# Editing a nanobody against a polyketide cyclase/dehydrase

The target is a polyketide cyclase/dehydrase from Alphaproteobacteria, and the sequence used here may be just one domain of it. The site combines loops, strand residues and a helix, with acidic and basic side chains alongside small nonpolar ones.

Target sequence: MSEQRGADYAVIEIRGDVDRPVGEVWPIVGGFFDLDKWLGVPCVAQSGDGGIGSIRLVGDAIIEPMIGATQYSYTYAQTEGPMAPFFYHGTVACEGRGEARATIVYTLVYDQSSMDAQKRASERTRIEARFGGAIEAMKRAVLA

Starting nanobody: EVQLVESGGGLVQAGGSLRLSCVASGITGPLNFAAWYRQPPGNERDWVATIYDENTNYADSVKGRFTVSRDNAKNTLYLQMNSLEPEDTATYYCWDFDRPIWGQGTLVTVSS

Residues are numbered sequentially along each chain, without an antibody numbering scheme. In the starting model, F33 in the binder's CDR1 rests on target I62 and P82. In CDR2, T50 meets target A61, and Y52 covers target G81 and P82. From the framework, Y37 touches target P42 and hydrogen bonds to target D60, against which binder W47 also lies. In CDR3, W95 and F97 sit around target G40, V41 and G59, while D98 and P100 reach the target's helix at R126 and R130.

Every structure and outcome here comes from computational prediction, and none from an experiment. A script chooses the edits, and each variant is compared with the best design so far, called the parent.

## 1. F33→K + Y52→D

With F33→K in CDR1 and Y52→D in CDR2, predicted affinity falls. Both aromatic rings lie against target P82 in the parent, and the variant cannot be placed reliably. Charged groups probably suit this surface poorly, though the two effects cannot be separated.

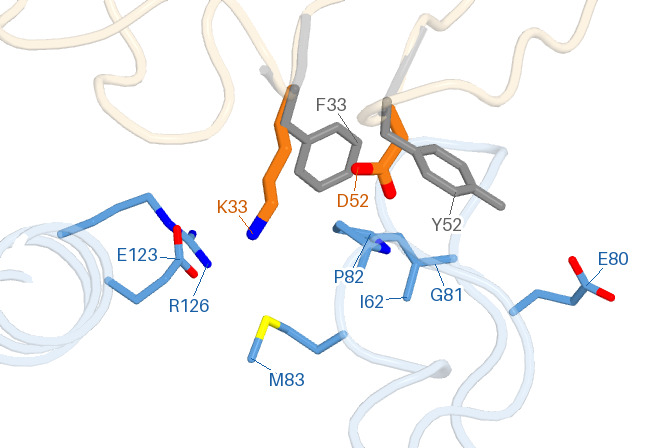
F33→K + Y52→D laid onto the parent's pose near target I62, G81 and P82, with old side chains gray, new ones orange and target residues blue. Only one of the repeated predictions is pictured each time, with dashes for its possible hydrogen bonds; the description keeps to bonds found in a majority of the models.

## 2. Y52→I + P100→K

Pairing Y52→I with P100→K in CDR3 weakens the modelled interaction. No dependable pose emerges. Isoleucine may fit target G81 and P82 less well than a flat ring, and lysine puts a positive charge where proline touches target R130. Either could contribute.

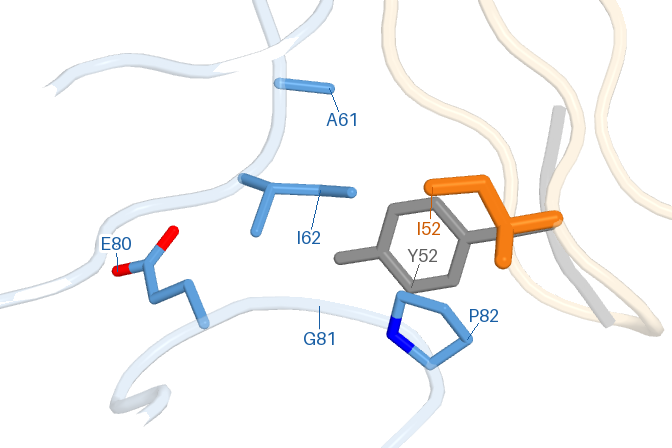
Y52→I beside target A61, I62, G81 and P82.

## 3. Y52→Q

On its own, Y52→Q is predicted to be deleterious. Glutamine can still form hydrogen bonds, yet the binder's placement becomes uncertain. This suggests that tyrosine's broad face matters against the target's G81–P82 loop.

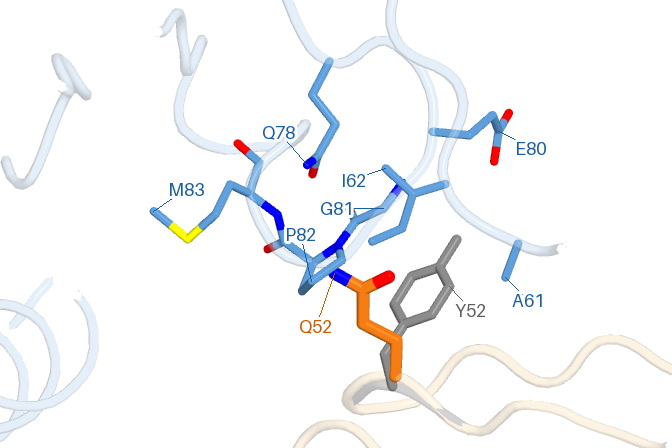
Y52→Q laid onto the parent's pose, near target E80, G81 and P82.

## 4. N57→K

Predicted affinity rises sharply with N57→K in CDR2. Asparagine only grazes target A61, whereas lysine lies along it, hydrogen bonds to its backbone and forms a salt bridge with target E80. Binder F97 also gains contact with target I62. Extra reach and a positive tip seem well matched to this acidic edge, and the variant becomes the parent.

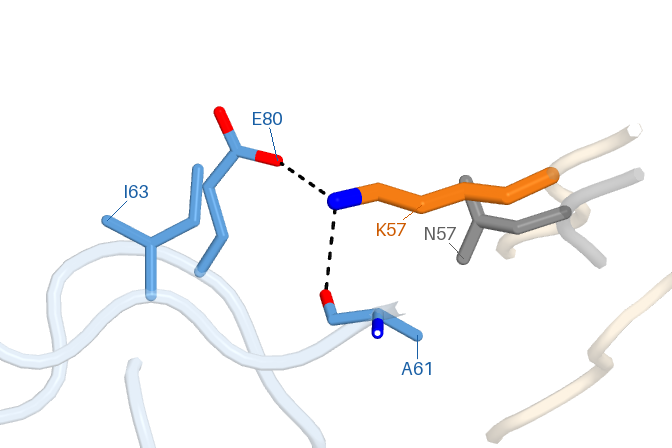
N57→K with target A61, I63 and E80.

## 5. Y52→R

The Y52→R variant is predicted to bind far worse. In the new parent, Y52 both covers target G81 and P82 and hydrogen bonds to the G81 backbone. Arginine yields no trustworthy pose, perhaps because a long, flexible, charged side chain cannot reproduce that geometry.

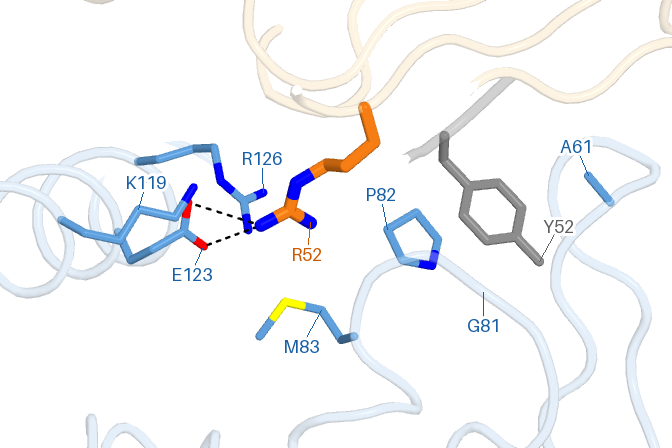
Y52→R with target G81, P82, E123 and R126.

## 6. Y52→H

With Y52→H, the modelled interaction gets much weaker. The prediction no longer settles on an arrangement, so an aromatic ring alone appears insufficient. Histidine is smaller and more polar, and may be unable to cover target P82 while reaching the G81 backbone.

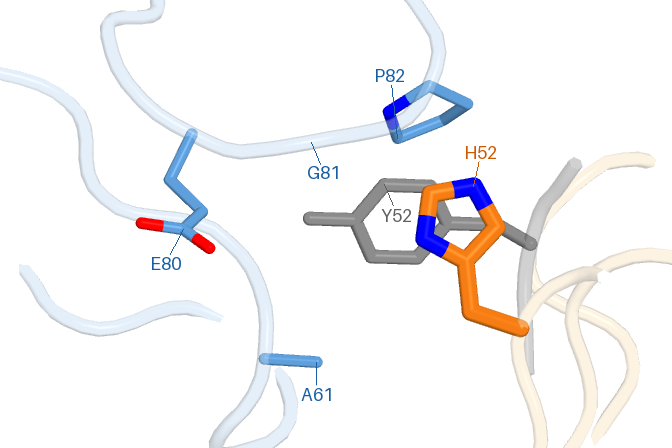
Y52→H beside target A61, E80, G81 and P82.

## 7. G29→F + K57→N

Combining G29→F in CDR1 with the reversion K57→N lowers predicted affinity. Where glycine has no steady contact, F29 lies on target T125, R126 and A129, and binder N32 gains a hydrogen bond to target E123. However, position 57 loses its hold on target A61 and E80, and binder P100 leaves target R130. Given variant 4, losing lysine is the likely cost, while the effect of F29 alone is unknown.

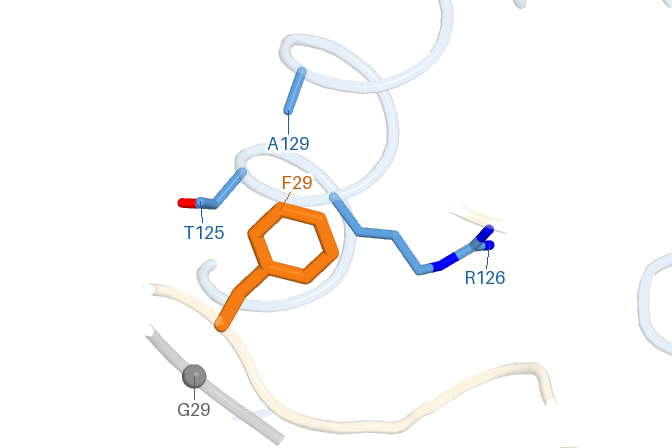
G29→F near target T125, R126 and A129, with the parent laid onto the new pose.

## 8. D98→P + P100→L

The CDR3 pair D98→P + P100→L is predicted to be strongly deleterious. In the parent, D98 makes a salt bridge with target R126 and a backbone hydrogen bond to target R130, but P98 only brushes these arginines. L100 exchanges proline's contact with R130 for glancing ones with target L39, V41 and R130. Although binder F97 gains contact with R130, the loop seems loosened, and this variant cannot show which edit is responsible.

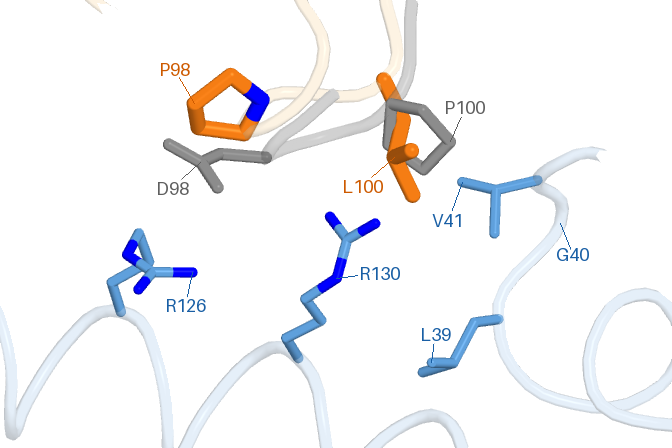
D98→P + P100→L with target L39, V41, R126 and R130.

## 9. F33→Y

F33→Y is predicted to be neutral, so the parent stays. The ring keeps target P82 but trades target A61 and I62 for R126, while binder P100 picks up target G40. The gains and losses may roughly cancel.

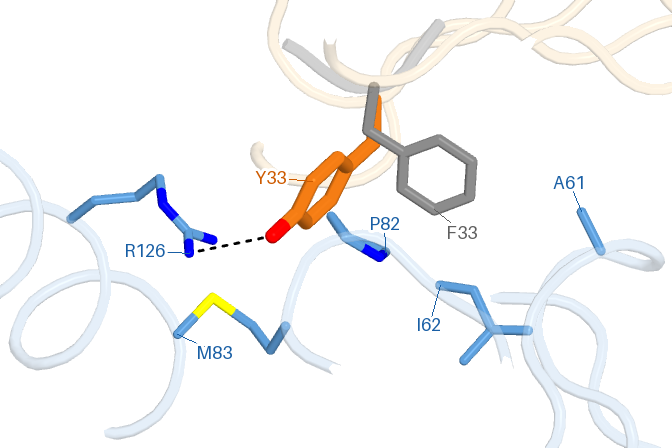
F33→Y among target A61, I62, P82 and R126.

## 10. N32→D + Y52→K

When N32→D in CDR1 joins Y52→K, predicted affinity falls steeply. The parent's N32 only skims target K119 and E123, and the variant has no reliable pose to inspect. Earlier results make the loss of tyrosine from the target's G81–P82 loop the likelier cause.

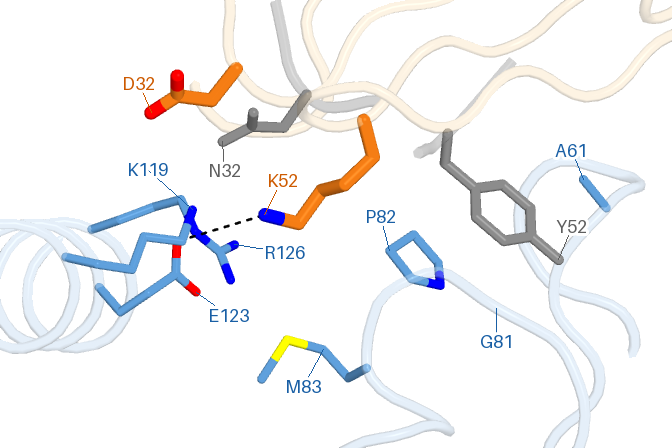
N32→D + Y52→K with target G81, P82, K119 and E123.

## 11. Y52→D + D98→Y

Y52→D + D98→Y greatly weakens the modelled interaction. The edits remove both the ring on target G81 and P82 and the charge paired with target R126. With the binder's position unresolved, contacts cannot apportion the loss.

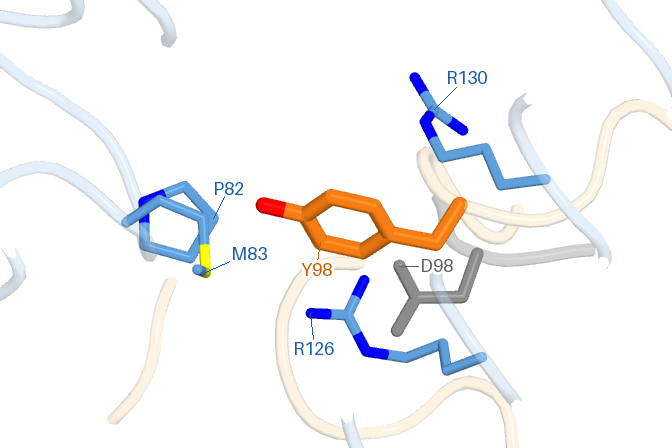
D98→Y near target P82, M83, R126 and R130.

## 12. Y52→K

Carrying Y52→K alone, the nanobody is predicted to bind far worse. Its placement is again uncertain, so this edit does large damage without N32→D. Lysine presumably lacks the flat surface that target G81 and P82 favor.

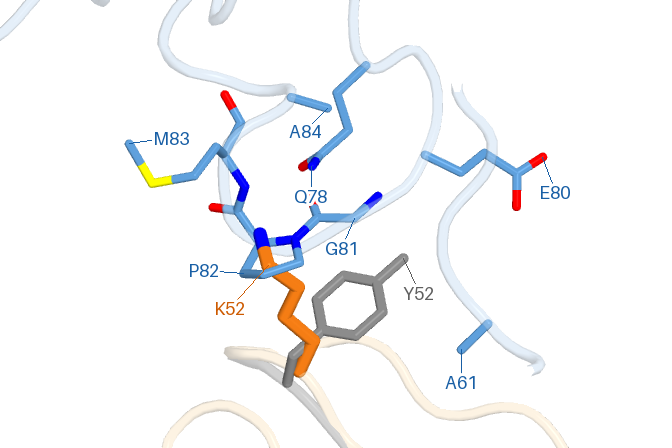
Y52→K laid onto the parent's pose, near target E80, G81 and P82.

## 13. D98→P

D98→P by itself sends predicted affinity sharply down. No credible pose replaces the parent's contacts with target R126 and R130. Beyond removing a charge, proline restricts the backbone and lacks an amide hydrogen, which may distort CDR3. This edit could account for the loss in variant 8.

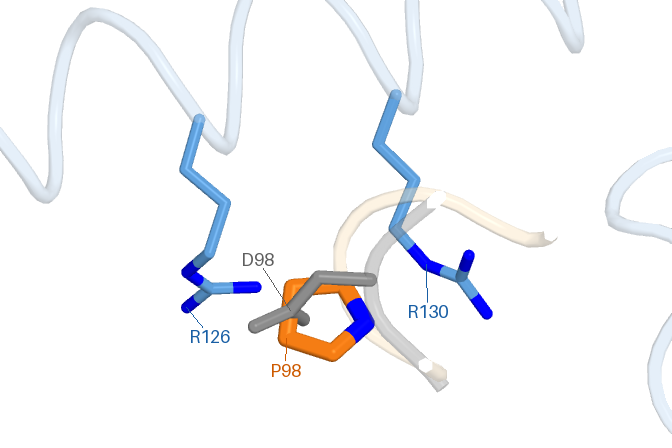
D98→P beside target R126 and R130.

## 14. K57→R

The modelled interaction gets weaker with K57→R. Arginine keeps the contact with target A61, the hydrogen bond to its backbone and the salt bridge with target E80, so local contacts do not explain the drop. Binder F97 does lose target I62, possibly reflecting a small shift to accommodate the bulkier group.

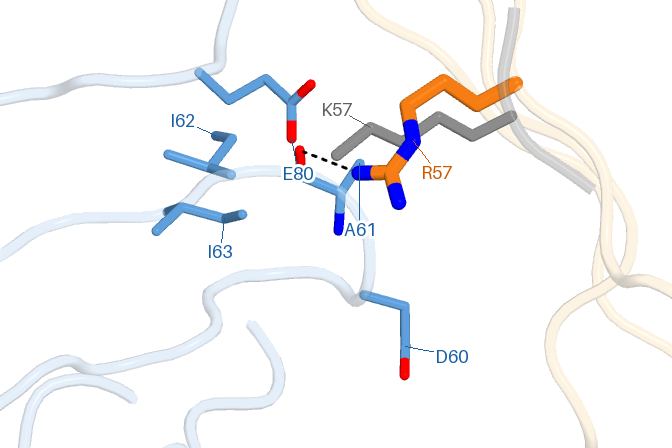
K57→R with target A61, I62 and E80.

## 15. F33→T + D98→G

Predicted affinity is about unchanged by F33→T + D98→G, and the parent is kept. T33 retains only faint contact with target I62 and P82. G98 gives up the salt bridge with target R126 and scarcely reaches R130. Binder P100 also loses R130, while binder F97 gains target G59.

The contacts do not readily explain this tolerance. Unless the edits compensate for each other, neither original side chain is essential, which points to backbone shape as the problem with D98→P.

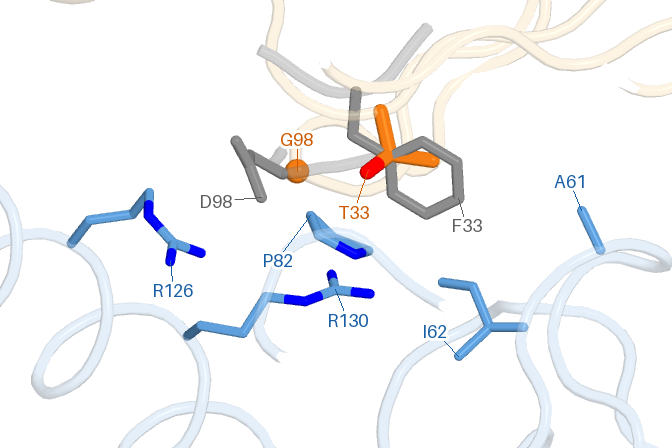
F33→T + D98→G with target I62, P82, R126 and R130.

## 16. P100→L

P100→L alone is predicted to be beneficial, giving a new parent. Proline rests only on target R130, whereas leucine also reaches target L39 and G133, plausibly filling nonpolar space between loop and helix. Binder Y37 gains a hydrogen bond to the target's G59 backbone, and binder W95 and F97 settle against target G40 and G59, respectively, although D98 loses its backbone hydrogen bond to R130. In variant 8, the proline at 98 apparently masks this benefit.

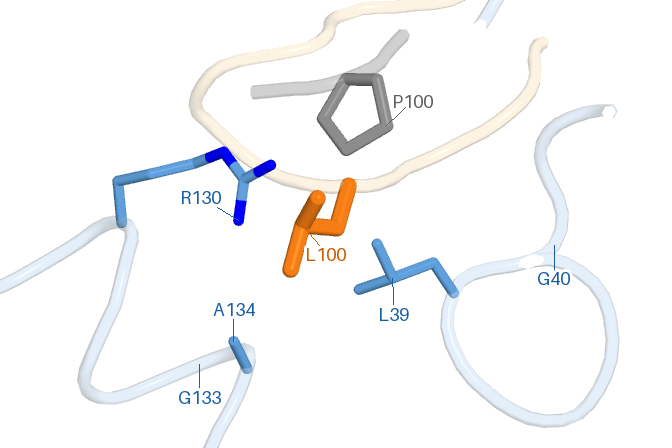
P100→L among target L39, R130, G133 and A134.

## 17. N32→Y + F97→W

With N32→Y in CDR1 and F97→W in CDR3, predicted affinity rises, and both edits are kept. Y32 leans on target R126, where asparagine has no steady partner. W97 loses phenylalanine's backbone hydrogen bond to target R130, but keeps target V41 and G59 and adds L39 and V58. Binder Y37 and W102 also gain target V41, and L100 reaches target A134. Broader nonpolar contact is a plausible reason, though neither edit can be credited alone.

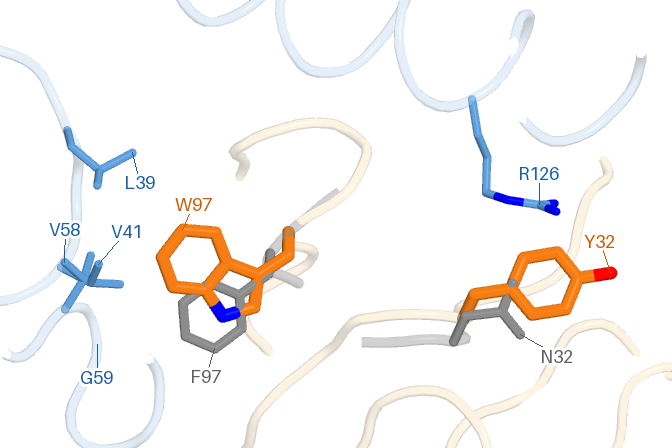
N32→Y + F97→W with target L39, V41, V58, G59 and R126.

## The resulting design

The best design carries N32→Y + N57→K + F97→W + P100→L. It is predicted to bind far better than the starting nanobody, and its interface is modelled with confidence.

Final sequence: EVQLVESGGGLVQAGGSLRLSCVASGITGPLYFAAWYRQPPGNERDWVATIYDENTKYADSVKGRFTVSRDNAKNTLYLQMNSLEPEDTATYYCWDWDRLIWGQGTLVTVSS

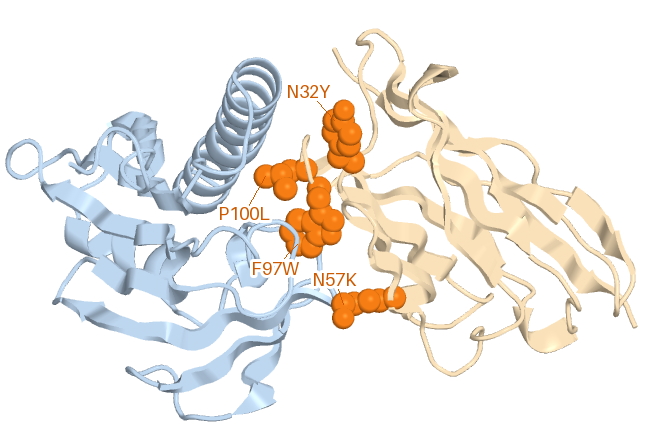
The whole complex, with the target pale blue, the binder pale orange and side chains that differ from the start as orange spheres.

## What this target wants from a binder

In CDR2, the predictions favor tyrosine at 52, covering target G81 and P82, and lysine at 57, reaching target A61 and E80. Every variant that replaces Y52 fares worse, and arginine does not match lysine at 57.

In CDR3, they favor substantial nonpolar side chains. Leucine at 100 fits against target L39, G133 and A134. Tryptophan at 97 spreads over target L39, V41 and V58, and is favored together with tyrosine at 32 on target R126. Binder Y37, W47, T50, W95 and W102 complete the modelled interface, but no variant tests them.

Binder positions 33 and 98 look more forgiving: tyrosine at 33 is tolerated, as is threonine there alongside glycine at 98. The changes the predictions argue against most clearly are proline at 98, giving up lysine at 57 and removing tyrosine from 52.